# An antibody Fv against a heavy-metal-associated domain

The target, a heavy-metal-associated domain-containing protein from an Ignavibacteria bacterium, poses a problem of mixed chemistry. Its helices place small nonpolar patches beside lysines, while an adjoining loop presents a glutamate. A binder must cover the patches while accommodating both kinds of charge. All structures and binding effects here are computed, not measured.

Target sequence: MTNKYKVTGMTCSHCVAMVQKTLSGIEGLESVIVTLDPPEAEIKMNHHIEISILNSILEKAGNYKLEESENSNSKECAD

Starting Fv: VH: QVQLVESGGGLVKPGGSLRLSCAASGFTFSDYRMTWIRQAPGQGLEWVSYISQLGRNTYYADSVKGRFTISRDNAKNSLFLQMNSLRVEDTAVYYCARDDVVIGMDVWGQGTTVTVSS VL: DIQMTQSPSSLSASVGDRVTITCRASQSIEFFLNWYQQKPGKAPKLLIYAADKLESGVPSRFSGSGSGTDFTLTISSLQPEDFATYYCQQDTLGGIYTFGQGTRLEIK

Predicted complex (target, then binder):
């Protein structure tokens, strides 16, 4: 299951590294790719993890938040 | 109160086995990665092993790989270190620590002593 | 493995002194460097994470700086309770950690 989230609060490459490391430390996230331009996180999950849980962890790292994207541009339906 | 308590240390002969336990309380255990760190008498800190929040990922220092096994039981708030084929150089105080993905090893136990000698 | 080298191995200082301890990584660890304080017979205590962020409850006289390979822990005005051994630790590889050899800070 792959989801793309908008990330608010990132202003530099230092912020990207912090968000990347934080999300990559969460078990159940197989793949995490964080970019500054556009400010997004692309996350492949083994099972669904609520955005609120991800955000509660990110709050420790700084003033960062994930927001749902309107685009459904990725899915894992191959079962 | 957040607390980690190690147990299971003792005196054992070279080649023997010992199982360490770490009991967690005061926090949601499954939210945290867990580590074992040891300190030989008069020496610095040495990372030993690591286990992810749900136990799927484990890592070991080269000095213990193949002899030590880390495990956790999230239903019992417990962390374990099975130590086999013990050597004199494994003599140390063993600490467990919880490992927050942002902060790191922010809470440690008081340690349990393992002595390996003839 | 990433090797962490602390300097000095030991130092003596007086209450009120400004103290600086350095840590060098064998390769870039960006800013993912932690500092710990350990007193005799006690478990280590986290002081600083992410190179410069104070852990909750750590006095503001402690500060950290650096990025890449070179890092510094500074105590701006040494207090009696600060005499301890200090360790740096790299936190870049998600579960594979390395500590510096330690710096012992003694009362002069």
């Amino acid at each position: 299951m792959t989801n793309k989230y908008k990330v608010t609060g990132m202003t530099c490459s230092h912020c990207v590294a912090m968000v990347q490391k934080t999300l990559s430390g969460i078990e159940g996230l197989e793949s995490v790719i964080v970019t500054l331009d556009p400010p997004e996180a692309e996350i492949k999950m083994n099972h669904h993890i609520e955005i609120s849980i991800l955000n509660s962890i990110l709050e420790k790292a700084g003033n960062y938040k994930l927001e749902e994207s309107e685009n459904s541009n990725s899915k894992e339906c191959a079962d | 109160q957040v607390q980690l308590v190690e147990s299971g240390g003792g005196l054992v002969k070279p080649g023997g086995s010992l199982r360490l336990s770490c009991a967690a309380s005061g926090f949601t255990f499954s939210d945290y990665r867990m580590t074992w760190i040891r300190q030989a008498p008069g020496q610095g800190l040495e990372w030993v092993s690591y286990i992810s929040q749900l136990g799927r990922n484990t890592y070991y220092a080269d000095s213990v790989k193949g002899r030590f096994t880390i495990s956790r039981d999230n239903a019992k708030n417990s962390l374990f270190l099975q130590m086999n084929s013990l050597r004199v150089e494994d003599t140390a105080v063993y600490y467990c620590a919880r490992d927050d993905v942002v902060i790191g090893m922010d809470v440690w136990g008081q340690g349990t002593t393992v002595t390996v000698s003839s | 493995d990433i090797q962490m080298t602390q300097s000095p191995s030991s130092l003596s200082a007086s209450v009120g002194d400004r103290v600086t301890i350095t840590c060098r990584a064998s390769q870039s660890i960006e800013f993912f460097l932690n500092w710990y304080q350990q007193k005799p017979g006690k478990a280590p205590k986290l002081l600083i994470y992410a190179a410069d962020k104070l852990e909750s409850g750590v006095p503001s006289r402690f500060s950290g700086s650096g990025s890449g390979t070179d890092f510094t822990l500074t105590i701006s005005s040494l207090q009696p309770e600060d005499f301890a051994t200090y360790y740096c630790q790299q936190d870049t590889l998600g579960g594979i950690y390395t500590f510096g050899q330690g710096t012992r800070l003694e009362i002069k």

Numbering is sequential along each chain. Binder residues are marked heavy or light, and all others belong to the target. Each mutant is compared with its parent, the best design so far.

## Mutant 1

The variant with heavy p.Val102Leu and light p.Phe32Arg is predicted to lose much affinity. In the parent, heavy Val102 rests against target Thr22, Lys60 and Ala61, and light Phe32 against Ala17 and Lys21. The mutant cannot be placed reliably, so its contacts offer no explanation.

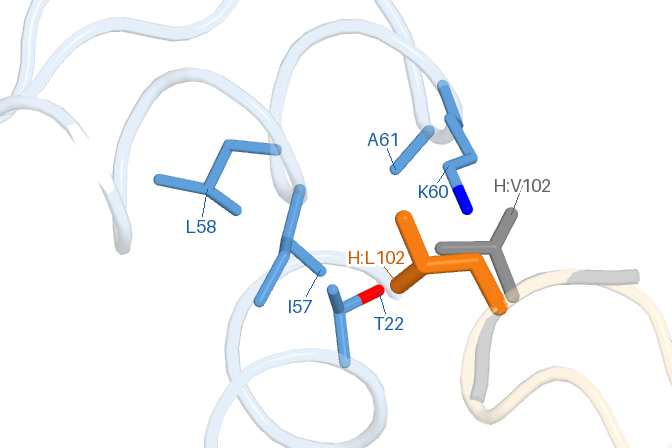
Heavy p.Val102Leu overlaid on the parent's pose near target Thr22, Lys60 and Ala61, with the old side chain gray, the new orange and target residues blue. In every panel, a dashed line is a polar contact in that particular model; the text counts only contacts that most of the models share.

## Mutant 2

With heavy p.Val101Ile and light p.Gly94Asn, predicted recognition of the target is better. The longer heavy Ile101 extends packing from target Gly25 to Thr22 and Ile26, and its backbone hydrogen-bonds to Lys21. Light Asn94 bonds to the Lys21 backbone, where glycine made no lasting contact. Either gain could contribute, and both substitutions carry forward.

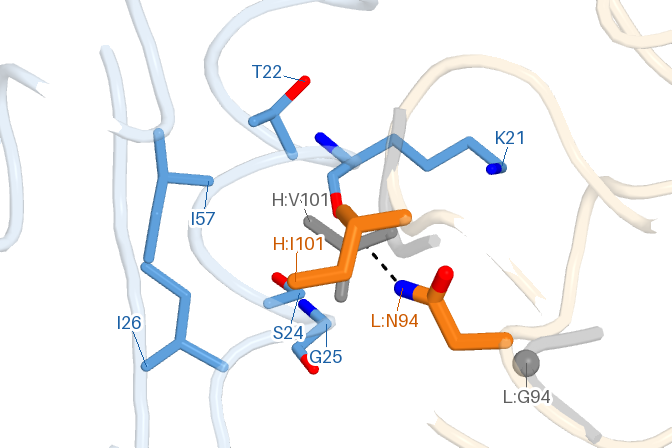
Heavy p.Val101Ile and light p.Gly94Asn near target Lys21, Thr22, Gly25 and Ile26.

## Mutant 3

When heavy p.Leu54Asp and light p.Phe31Tyr are applied, binding is expected to weaken sharply. Heavy Leu54 contacts target Glu27 in the parent, while light Phe31 covers His14, Ala17 and Met18. An aspartate might repel Glu27, but without a dependable model of the complex this is conjecture.

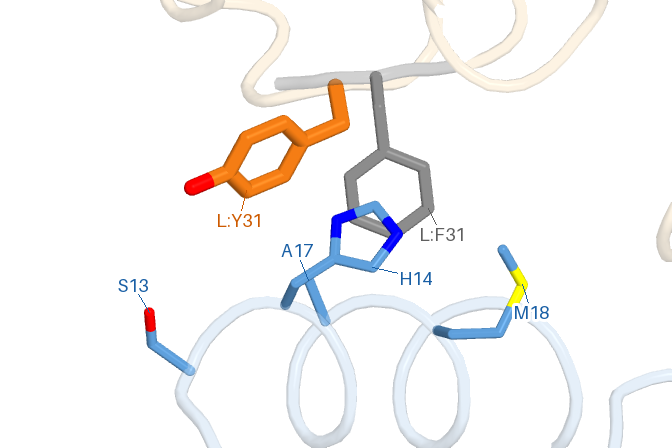
Light p.Phe31Tyr near target His14, Ala17 and Met18.

## Mutant 4

Heavy p.Val102Gln and light p.Phe31Val render the modelled binder far less sticky toward the target. Heavy Gln102 keeps valine's packing and adds a hydrogen bond to the target Ile57 backbone. Light Val31 retains His14 but loses Ala17 and Met18. Lost nonpolar coverage, or the cost of burying an amide, may outweigh the new bond.

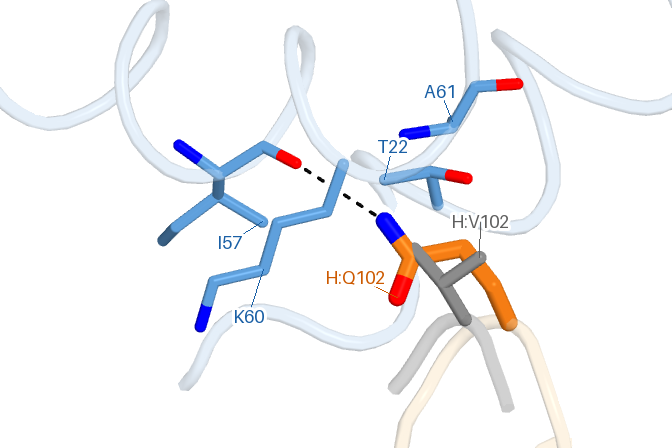
Heavy p.Val102Gln among target Thr22, Ile57, Lys60 and Ala61.

## Mutant 5

Heavy p.Leu54Tyr and heavy p.Asp100Arg bring predicted binding down from the parent's. Heavy Tyr54 merely reproduces leucine's contacts with target Glu27. Heavy Arg100 forfeits the salt bridge to Lys60 and hardly reaches it. The charge reversal seems the likelier cause, despite new contacts from heavy Asp31 and heavy Tyr32.

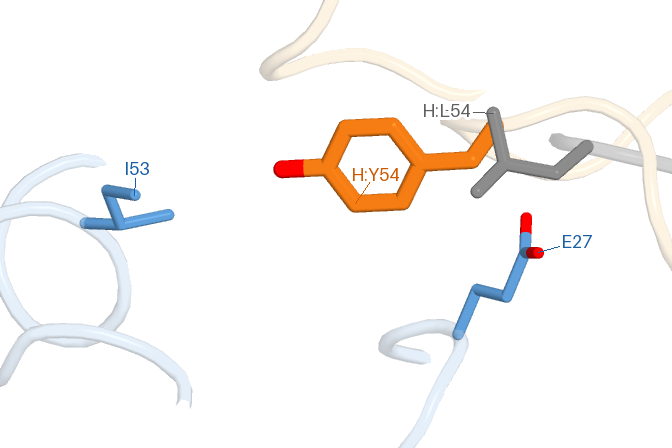
Heavy p.Leu54Tyr near target Glu27 and Ile53.

## Mutant 6

Heavy p.Arg56Glu, light p.Phe32Ser and light p.Asn94Arg are predicted to yield a much looser binder. Heavy Glu56 replaces a salt bridge to target Glu27 with like charges at close range. Light Ser32 hydrogen-bonds to Lys21 but gives up the ring's packing on Ala17, Met18 and Lys21. Light Arg94 loses the bond to the Lys21 backbone. Each could be costly.

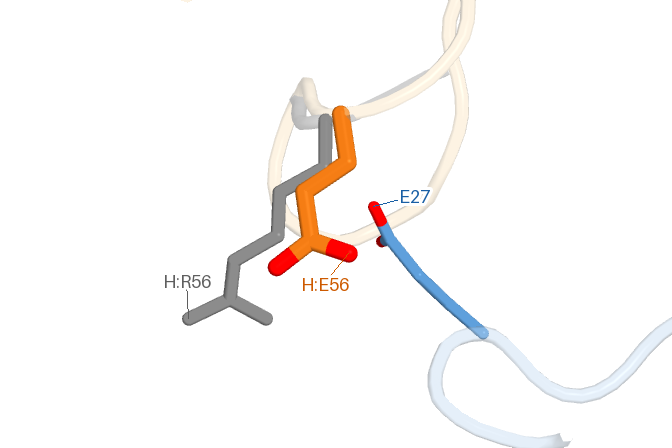
Heavy p.Arg56Glu beside target Glu27.

## Mutant 7

The variant with heavy p.Arg56Thr and light p.Phe32Arg loses much of its computed affinity. Heavy Thr56 trades the salt bridge with target Glu27 for a hydrogen bond. Light Arg32 abandons Ala17 and Met18 and lies against Lys21 alone, probably a poor setting for a positive charge.

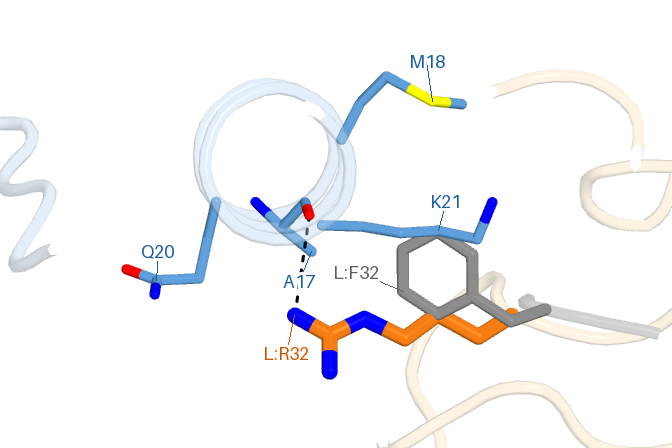
Light p.Phe32Arg near target Ala17, Met18 and Lys21.

## Mutant 8

With heavy p.Ser52Lys, heavy p.Arg56Asn and heavy p.Asp100Trp, predicted recognition is far poorer. Target Glu27 loses its hydrogen bond from heavy Ser52 and its salt bridge from heavy Arg56. Heavy Trp100 leans on Ile57 and Lys60 but cannot pair with the lysine's charge. The added bulk apparently fails to replace these polar interactions.

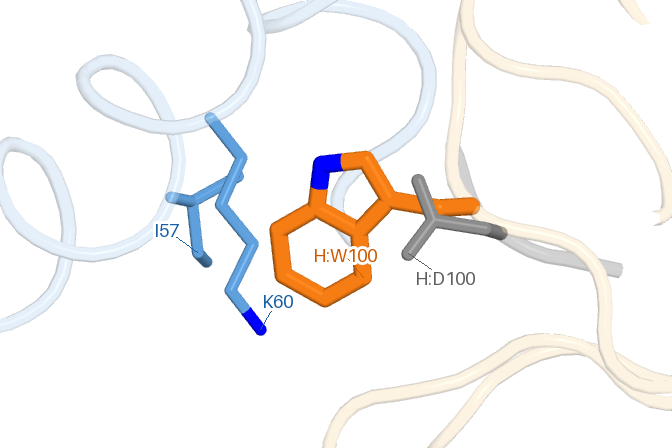
Heavy p.Asp100Trp beside target Ile57 and Lys60.

## Mutant 9

When light p.Asp91Gln and light p.Asn94His are applied, binding is expected to weaken. Light Asp91 holds target Lys21 through a salt bridge, packing and a backbone hydrogen bond, whereas neutral glutamine only grazes it. Light His94 drops asparagine's bond to the same residue. Together, these losses suggest that Lys21 is an anchor.

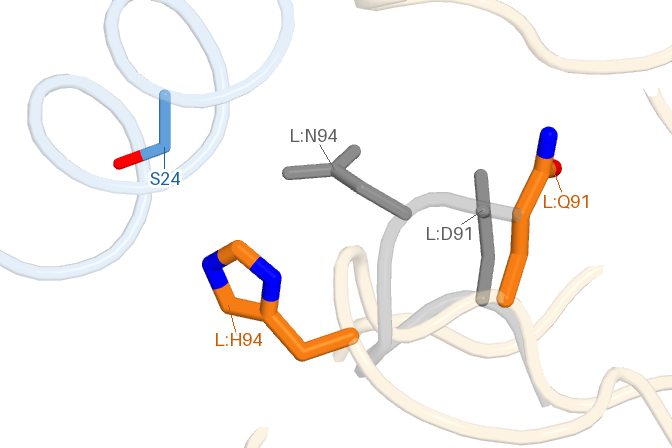
Light p.Asp91Gln and light p.Asn94His with target Ser24, the parent overlaid on the mutant's pose.

## Mutant 10

Heavy p.Leu54Gly and light p.Lys53Arg are predicted to yield a tighter binder. Heavy Gly54 loses leucine's packing on target Glu27 but keeps the backbone hydrogen bond, which needs no side chain. Light Lys53 only brushes Met18, whereas the longer arginine hydrogen-bonds to the Ala61 backbone. That bond plausibly helps, though its effect is not isolated. Both substitutions carry forward.

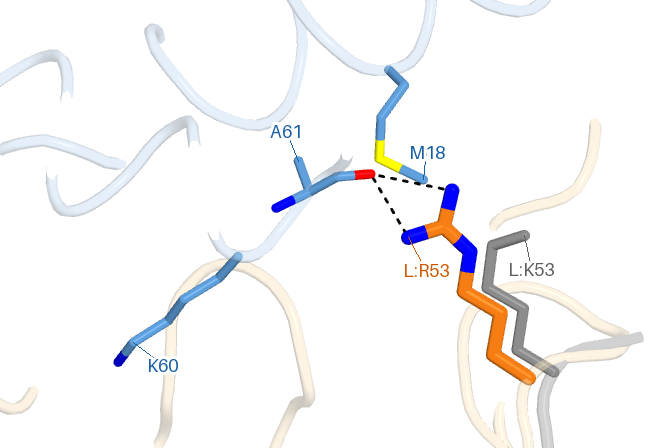
Light p.Lys53Arg near target Met18, Lys60 and Ala61.

## Mutant 11

The variant with heavy p.Ile101Gln and light p.Phe31Met roughly keeps its predicted affinity. Heavy Gln101 still touches target Thr22 and Gly25, exchanges Ile26 for Ile57, and bonds to Lys21 through its own backbone. Light Met31 retains His14 and Met18 but releases Ala17. Similar coverage may explain the similar result, and the parent stays.

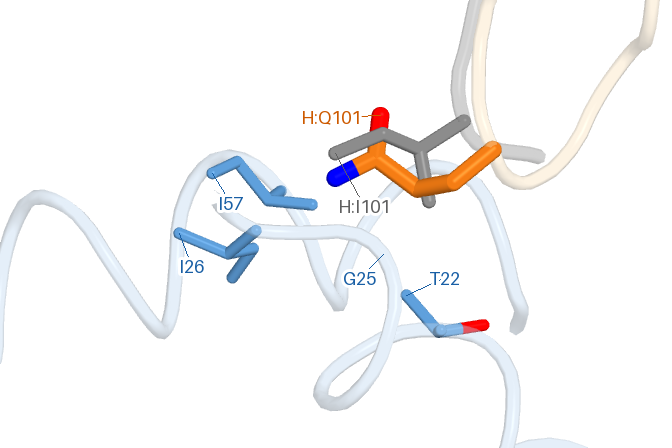
Heavy p.Ile101Gln among target Thr22, Gly25, Ile26 and Ile57.

## Mutant 12

With heavy p.Ser52Thr, heavy p.Gly54Ser and light p.Asn94Trp, modelled recognition is poorer. Heavy Thr52 preserves serine's contacts with target Glu27 and heavy Ser54 adds a hydrogen bond, although heavy Arg56 loses its hold there. Light Trp94 gives up asparagine's bonds to Lys21 and its packing on Lys21 and Gly25, perhaps because the indole is too large for that space.

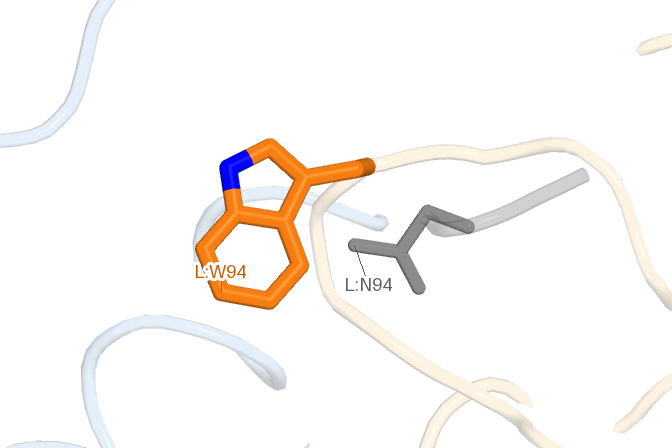
Light p.Asn94Trp, with the parent overlaid on the mutant's pose and no target residue near enough to draw.

## Mutant 13

When heavy p.Tyr32Trp and heavy p.Asp100Ala are applied, binding is expected to weaken greatly. Heavy Tyr32 only skims target Lys60, and tryptophan finds no stable partner. Heavy Ala100 removes the salt bridge to Lys60, the more evident loss and a probable contributor.

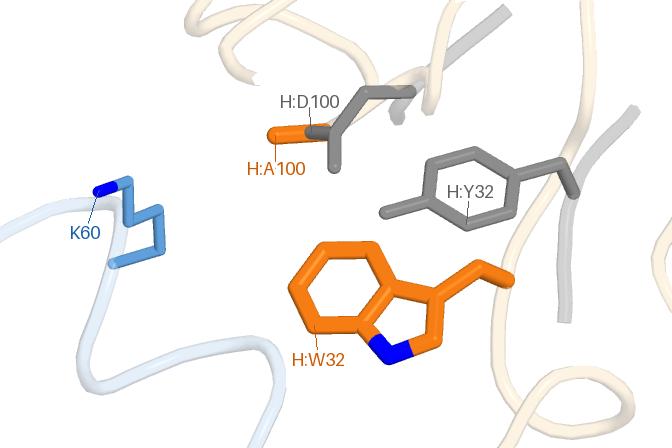
Heavy p.Asp100Ala and heavy p.Tyr32Trp with target Lys60.

## Mutant 14

Heavy p.Asp100Leu and light p.Phe32Trp render the modelled binder less sticky. Light Trp32 covers the same target residues as phenylalanine. Heavy Leu100 exchanges its salt bridge for packing on Lys60 and Ala61, and heavy Asp31 pairs with Lys60 instead. Compensation may be incomplete, since heavy Ile101 also loses Ile26 and heavy Val102 loses Lys60.

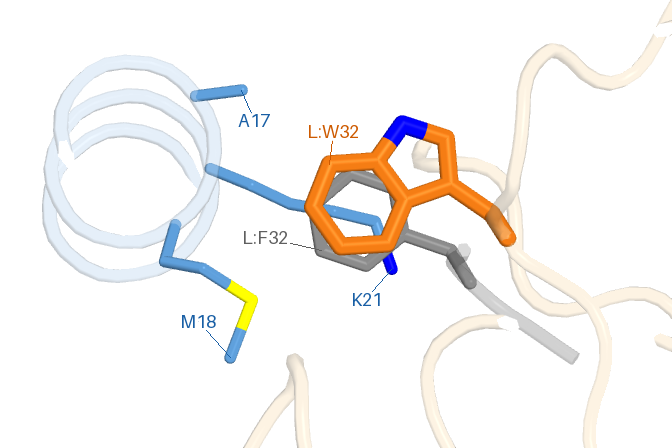
Light p.Phe32Trp against target Ala17, Met18 and Lys21.

## Mutant 15

Light p.Glu30Ile, light p.Phe31Met and light p.Thr92Val bring predicted binding up from the parent's. Light Ile30 settles on target Ala17, which glutamate scarcely reaches. Light Met31 keeps His14 and Met18 while releasing Ala17, so the nonpolar neighbors appear to share the patch. Light Val92, like threonine, is marginal to Lys21. No substitution earns sole credit, and all three carry forward.

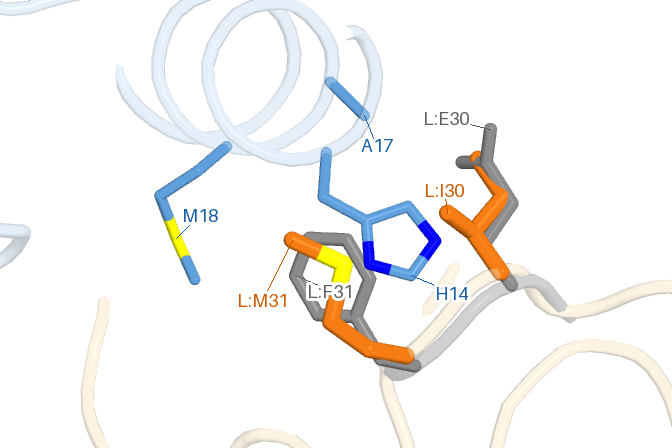
Light p.Phe31Met and light p.Glu30Ile near target His14, Ala17 and Met18.

## Mutant 16

Heavy p.Arg56Lys, heavy p.Val102Trp and light p.Met31Thr are predicted to yield a far looser binder. In the parent, heavy Arg56 meets target Glu27, heavy Val102 meets Lys60 and Ala61, and light Met31 meets His14 and Met18. No trustworthy pose emerges for the mutant, so crowding by tryptophan or threonine's short reach remain guesses.

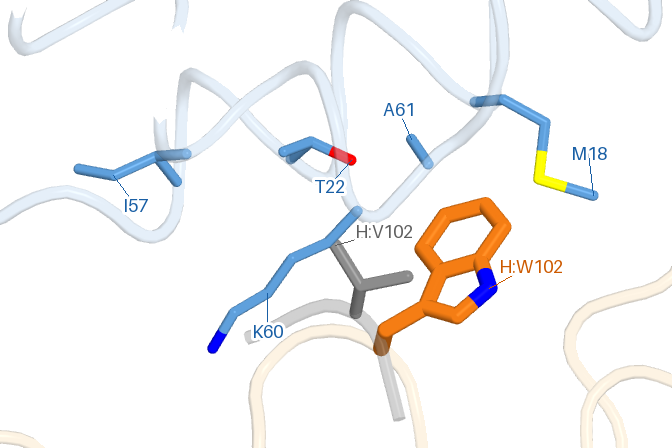
Heavy p.Val102Trp near target Thr22, Ile57, Lys60 and Ala61.

## The resulting design

Mutant 15 is the best overall and is predicted to bind far better than the starting Fv. It carries heavy p.Leu54Gly and p.Val101Ile, with light p.Glu30Ile, p.Phe31Met, p.Lys53Arg, p.Thr92Val and p.Gly94Asn.

Final Fv: VH: QVQLVESGGGLVKPGGSLRLSCAASGFTFSDYRMTWIRQAPGQGLEWVSYISQGGRNTYYADSVKGRFTISRDNAKNSLFLQMNSLRVEDTAVYYCARDDIVIGMDVWGQGTTVTVSS VL: DIQMTQSPSSLSASVGDRVTITCRASQSIIMFLNWYQQKPGKAPKLLIYAADRLESGVPSRFSGSGSGTDFTLTISSLQPEDFATYYCQQDVLNGIYTFGQGTRLEIK

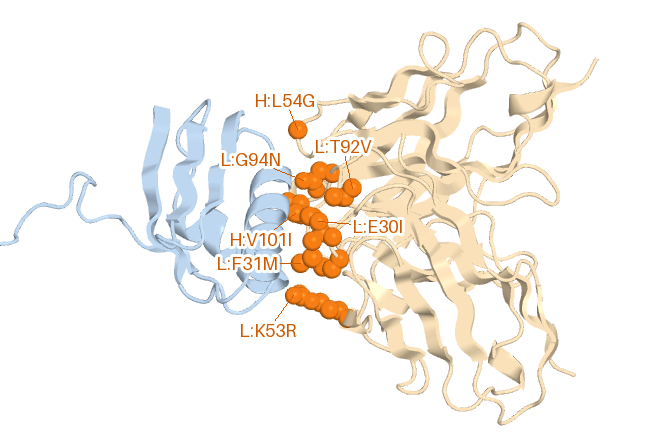
The final complex, with the target pale blue, the binder pale orange and side chains that differ from the start as orange spheres.

## What this target wants

Every mutant combines substitutions, so preferences at single positions are inferences.

The predictions favor matched polar partners for the target's charges: acidic heavy Asp100 for Lys60, and acidic light Asp91 with the small amide of light Asn94 for Lys21. Target Glu27 is held by the heavy Ser52 hydroxyl and the backbones of heavy Gly54 and heavy Arg56. Light Arg53 supplies a long hydrogen-bond donor to the Ala61 backbone.

Across the helices, they favor nonpolar side chains of fitting size: heavy Ile101 over Thr22, Gly25 and Ile26, where glutamine also seems tolerated, and compact heavy Val102 by Lys60 and Ala61. Light Ile30, light Met31 and aromatic light Phe32 together cover His14, Ala17 and Met18.

They disfavor removing either acid, replacing heavy Arg56, enlarging heavy Val102 or light Asn94, shortening light 31 to valine or threonine, and putting serine or arginine at light 32.